Minibinder replacements against twitching motility protein PilT

The binder covers a largely helical surface on the bacterial twitching motility protein PilT, whose sequence here may be a single domain. Aliphatic and aromatic side chains make up much of that surface, alongside histidines, acidic residues and arginines.

Target sequence: MVYVVDTHSFVWFLEDNPRLGAQAKTILSDPSARLVIPTIVLAEIVFLYARKRIGVDVQSVLSHVARSVNCVIYPLDQTVVEFLPTELDIHDAIIVATAKVFRDVLGEEVRIITKNAQIAASGLIPIVW

Starting design, a helical minibinder of 79 residues: QWRSRIIRILLEFTGPKDNKLIREIIELILKDFYSGKFLKRWNEENDPDYTEEQAEAEAAEAAAEEEEEEAEEAAEAAQ

Co-folded model of the target and the binder:
Amino acid sequence: MVYVVDTHSFVWFLEDNPRLGAQAKTILSDPSARLVIPTIVLAEIVFLYARKRIGVDVQSVLSHVARSVNCVIYPLDQTVVEFLPTELDIHDAIIVATAKVFRDVLGEEVRIITKNAQIAASGLIPIVW
Amino acid sequence: QWRSRIIRILLEFTGPKDNKLIREIIELILKDFYSGKFLKRWNEENDPDYTEEQAEAEAAEAAAEEEEEEAEEAAEAAQ
């Protein structure tokens, strides 16, 4: 099982925020869980930190990933762009498209760690929270 | 400052820098950030006291930042 994170799930995990879902917290805390961080999540963290909305800067995330053998950053590459769904805004679409790469190209079983109602309602990739 | 850092992050991890399709998607991402829509959604989900006045002020600030960045790019291109 591969888990693609969104920005809320990852930031709330790093900040120990109680709004993080119970299953999401269990998965993110498990060093054996295979975690995928789309680069759009890094971009959102840069923006939110610059706008003083979060206390996590992108260097903290990169340090976490460097210490974690179970975390990978997945780029906004041409395959992701080719898988972009049209029914979601660009940020959500990139997260879903990244999950589609792991499912459809890499043959993995995939879920997205998110509470995002639009991603959930799309039915494109199963979510966990 | 966040604009150039975001571009660097997306390009550093994305591979060939002259891929036109990737650059077009990056521009859509930047426009979404400047629109204030992402920040508004974030604040609505994270701050129960978030007001429409705060959203309007943030959208105005984002628009001013976009104008400043575009002016800076135009000045650099003119060199």

All structures and binding outcomes here are computed from a model, not measured. Each mutant is built on and compared with the template, the best design so far.

1. F33V+F38L+E58Y gives a large predicted loss and is discarded. In the template, binder F33 lies against target A43, E44, F47 and H91, and binder F38 against target E44, F47, L48 and H91. Binder E58 forms a salt bridge with target R53. The mutant cannot be placed reliably, so its contacts are unknown. Removing both rings plausibly hollows out the interface, but the lost charge may also contribute.

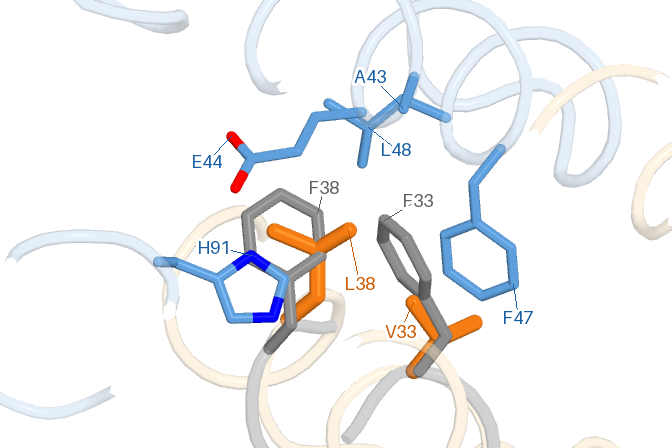
F38L and F33V beside target A43, E44, F47, L48 and H91, with old side chains gray, new ones orange and target residues blue. Each close-up shows one of several predicted models, with close polar atoms joined by dashes; the text goes by what most predictions agree on, which may be fewer bonds.

2. R5E+P16Q is predicted to bind better and becomes the template. Binder P16, in a loop, has no stable partner, whereas Q16 rests on target D77 and hydrogen-bonds to the backbone of Q78. In helix 1, binder R5 only grazes target V46 and V58, while E5 settles against V46. Glutamine offers a hydrogen-bond donor that proline lacks, which may help, although either replacement could account for the gain.

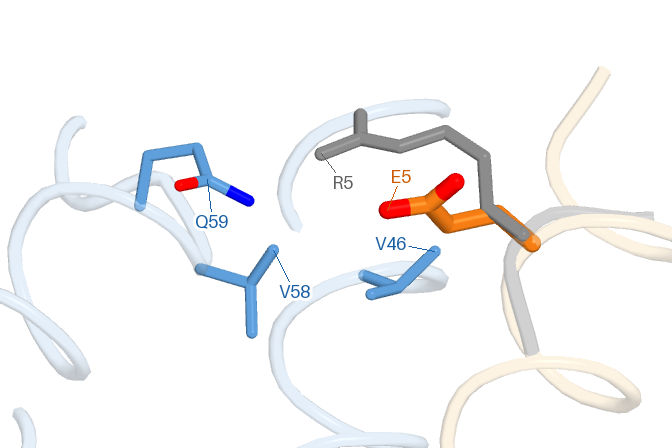
R5E with target V46, V58 and Q59.

3. With W2P+I22V+E45M the modelled interface improves, and all three carry forward. In helix 3, binder M45 gives up a backbone hydrogen bond to target R19 but keeps H8 and reaches K115 and N116, perhaps because its flexible, uncharged chain packs more readily. Binder V22 retains target D77 and exchanges Q78 for L76. Binder P2 keeps target A50 but leaves F47, which binder I6 now touches. The individual contributions are unresolved.

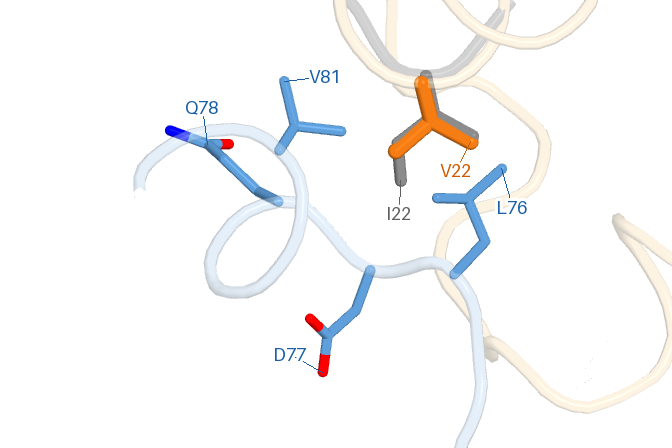
I22V with target L76, D77, Q78 and V81.

4. L28E+Y34G scores below the template and is dropped. Binder E28 meets target I90 more fully than leucine does, but G34 loses the tyrosine's contact with target F47. Likely costs include the missing ring, a charge beside a nonpolar residue, and glycine loosening the binder's helix 2.

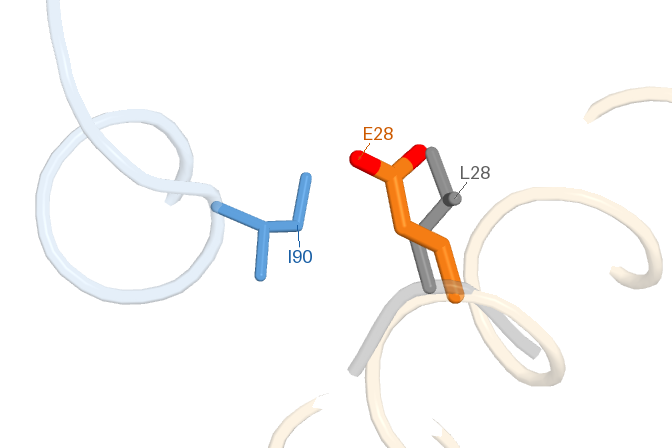
L28E next to target I90.

5. I29V+E58D leaves predicted affinity about the same, so the template stays. Binder V29 keeps target I40 and H91 but no longer reaches I94, and binder D58 preserves the salt bridge to target R53. Both shorter side chains retain their chemical character, which may be why the pair is tolerated.

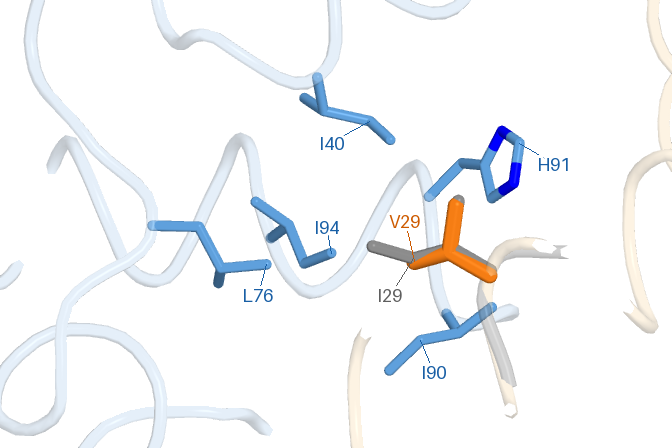
I29V among target I40, L76, I90, H91 and I94.

6. Predicted affinity is lower for F13T+M45L+E65V, which is not kept. Binder F13 spans target T39, L42, I73 and P75, while the small, polar T13 reaches only T39. Binder L45 holds target H8 but loses K115 and N116, and binder V65 cannot form glutamate's salt bridge with target R51. Any of these separate losses could matter.

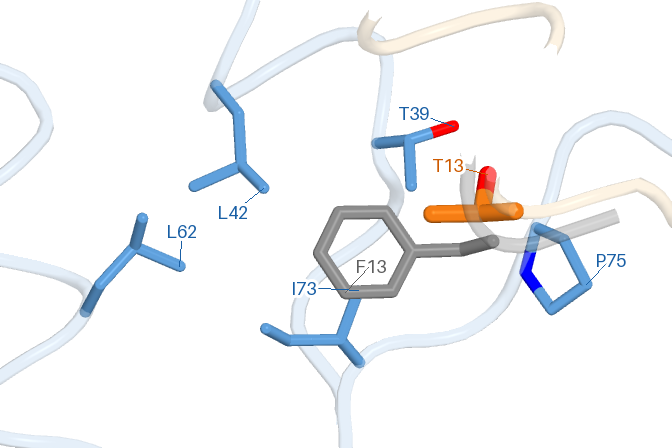
F13T with target T39, L42, L62, I73 and P75.

7. V22A+I29M scores far below the template and is set aside. In helix 2, binder A22 loses valine's hold on target L76 and D77. Binder M29 keeps target I40 and I94 and adds I90, but gives up both packing and a backbone hydrogen bond with H91. The binder loop also loses its hydrogen bonds from Q16 and N19 to target Q78, suggesting that the pair disturbs the seating of this whole stretch.

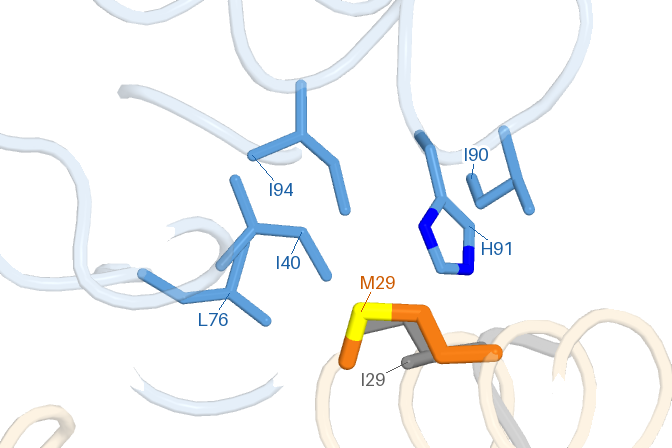
I29M among target I40, L76, I90, H91 and I94.

8. Q1N+T14S brings a predicted gain and becomes the template. Binder position 1 has no lasting target contact with either residue. Binder T14 hydrogen-bonds to the backbone of target L76, whereas S14 only brushes P75, L76 and D77. The contacts do not explain the improvement.

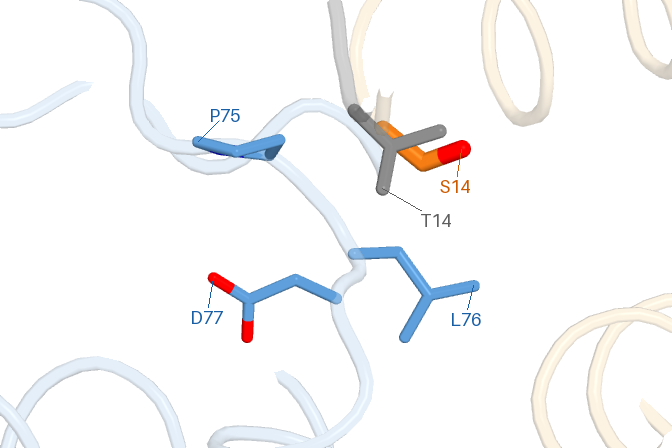
T14S beside target P75, L76 and D77.

9. With I6L+L10W the modelled interface deteriorates sharply, and the template stands. In helix 1, binder L6 keeps target A43 and V46 but loses F47. Binder W10 stays on target A43 and trades T39 for L76, while binder I29 loses its backbone hydrogen bond to target H91. The bulky indole may fit poorly here, though its effect is not separated from that of I6L.

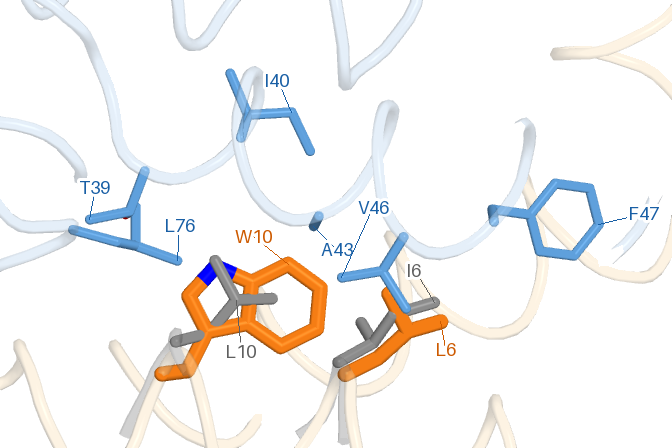
L10W and I6L with target T39, I40, A43, V46, F47 and L76.

10. L39I+E61Q scores level with the template and is not adopted. Binder L39 touches target F47, R51 and R53, while I39 touches only R53. Binder E61, paired with target R51 in the starting design, has no consistent partner in this template, nor does Q61. Both positions appear to accept conservative replacement.

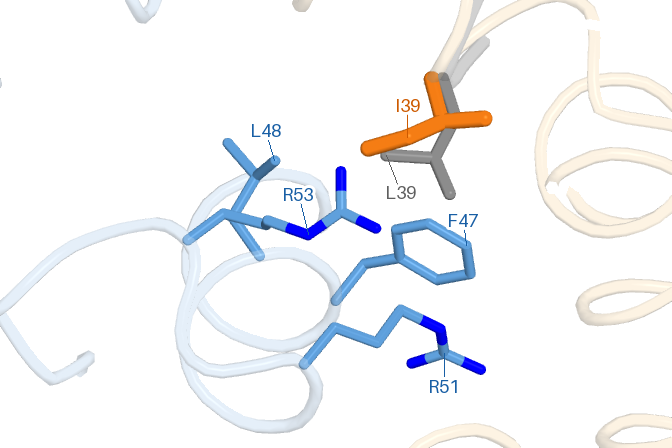
L39I with target F47, L48, R51 and R53.

11. L21F+F38V+E58V is predicted to bind worse and is dropped. Binder V38 still meets target E44, F47 and L48 but falls short of H91, which also loses its hydrogen bonds with binder I29 and D32. Binder V58 forfeits the salt bridge to target R53, and binder F21 only skims target V81, where leucine packs. New contacts from binder R41 to target E44 and H91 apparently do not compensate.

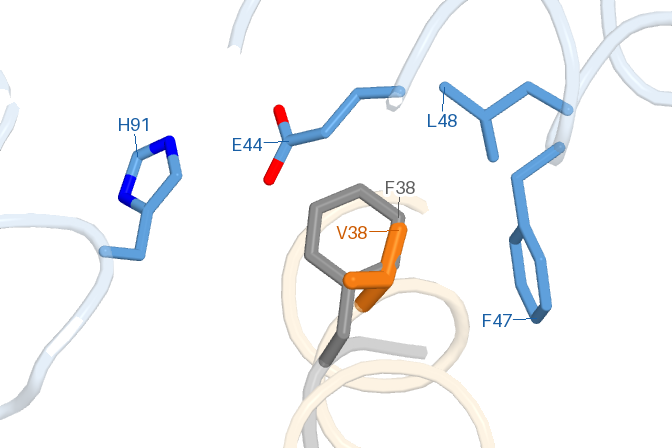
F38V with target E44, F47, L48 and H91.

12. L10I+R41K makes little predicted difference, and the template is unchanged. Binder K41 keeps the salt bridge to target D89 and adds one to D92, as suits a positive charge near these acids. Binder I10 trades target T39 for L76, and binder I29 loses contact with target H91. W10 makes the same trade in mutant 9, so that swap alone is unlikely to explain the large loss there.

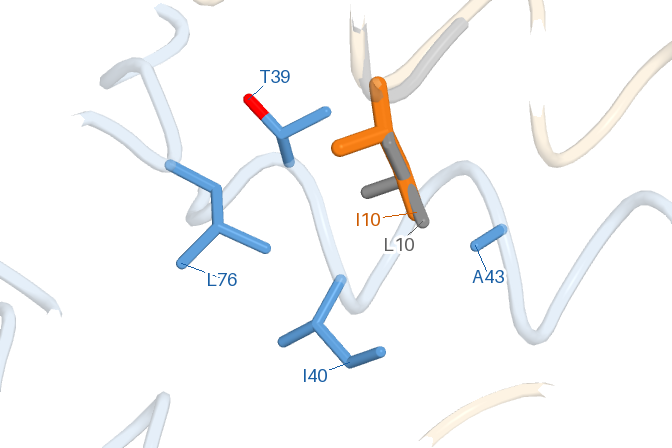
L10I with target T39, I40, A43 and L76.

13. S14V+F33N gives a predicted loss and is discarded. Binder V14, like serine, sits at the fringe of target P75, L76 and D77. Binder N33 keeps target F47 and hydrogen-bonds to H91, but loses the ring's packing against A43, E44 and H91. Binder Q16 also lets go of target D77 and Q78. A small amide seems a poor substitute for the ring, consistent with mutant 1, although V14 may have unsettled the nearby loop.

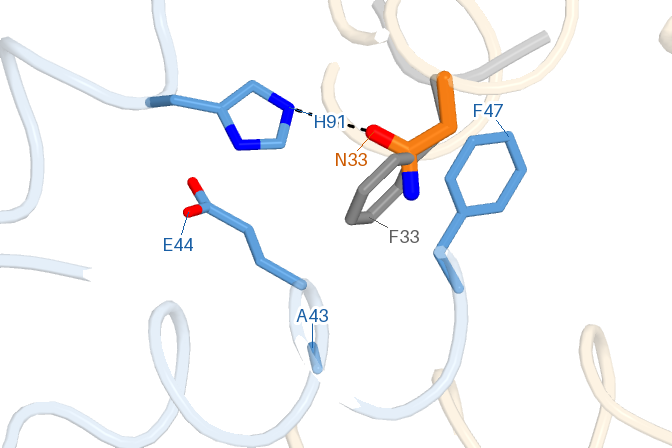
F33N with target A43, E44, F47 and H91.

14. D32N+N46Q is predicted to bind about as well as the template, which is retained. Binder D32 lies near the like charge of target D89. N32 hydrogen-bonds to that residue instead, but loses the hydrogen bond to target H91. Binder K37 and R41 gain salt bridges to target D89 and D92, respectively. Binder Q46 exchanges a hydrogen bond to target H8 for packing on H8 and W12. The gains and losses may cancel.

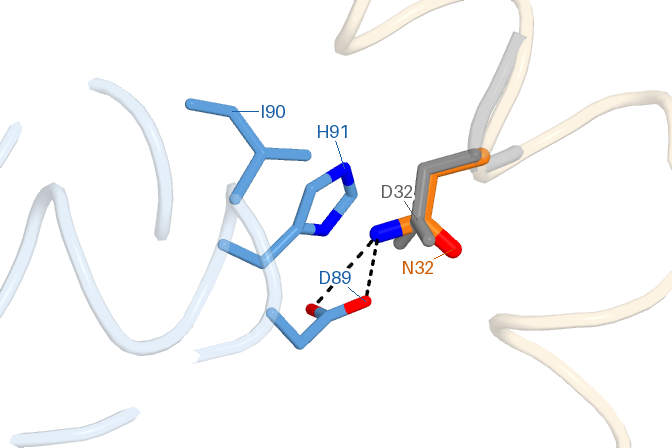
D32N beside target D89, I90 and H91.

15. With L21Y+N46L predicted affinity holds steady, and neither replacement is kept. Binder Y21 makes only glancing contact with target Q78 and V81, in place of leucine's packing on V81. Binder L46 loses the hydrogen bond to target H8 but lies against W12 and R19, where nonpolar contact may make up the difference.

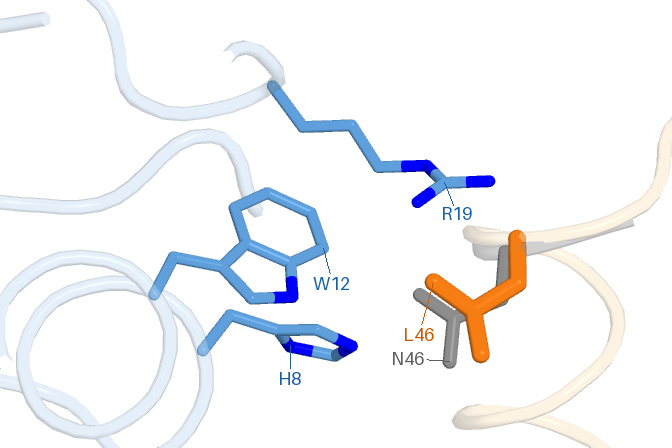
N46L with target H8, W12 and R19.

16. N46D+E58D scores above the template and replaces it. Binder D46 keeps the hydrogen bond to target H8 and adds a salt bridge and a backbone hydrogen bond to R19. Binder D58 still pairs with target R53, as in the neutral mutant 5. The new charge pair is the likelier cause, especially as mutants carrying uncharged Q46 or L46 show no gain, but N46D is never tested alone.

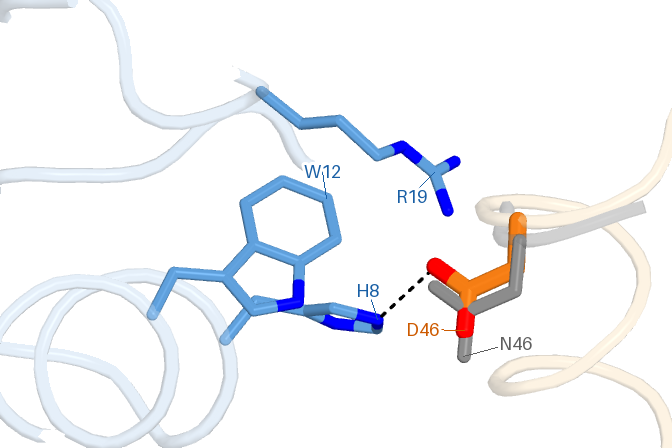
N46D with target H8, W12 and R19.

The best design is mutant 16, which carries Q1N+W2P+R5E+T14S+P16Q+I22V+E45M+N46D+E58D. It is predicted to bind far better than the starting design, and its interface is modelled with confidence.

Final sequence: NPRSEIIRILLEFSGQKDNKLVREIIELILKDFYSGKFLKRWNEMDDPDYTEEQAEADAAEAAAEEEEEEAEEAAEAAQ

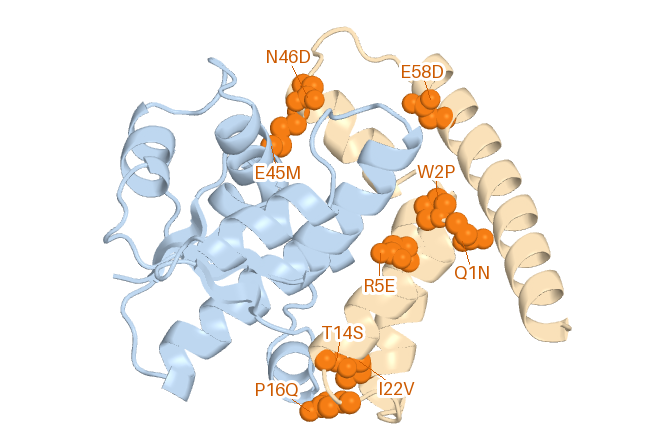
The final complex, with the target pale blue, the binder pale orange and side chains that differ from the start as orange spheres.

The predictions favor a hydrophobic core with polar contacts around it, though each position's role is inferred from combined replacements. Binder F33 and F38 supply aromatic rings around target E44, F47 and H91, with binder Y34 also on F47, while binder F13 covers target T39, L42 and I73. Medium-sized aliphatic side chains suit binder positions 6, 10, 22 and 29. Binder I25 and W42 also pack broadly but are never varied.

Around the core, the favored designs have glutamine at binder position 16 for the backbone of target Q78, methionine at 45 for target H8, K115 and N116, and a positive charge at 41 for target D89. Acids at binder positions 46, 58 and 65 face target R19, R53 and R51, respectively. The replacements to avoid are those that accompany predicted losses: removing the core rings, putting valine in place of the arginine-facing acids, or combining A22 with M29 or L6 with W10 in the binder.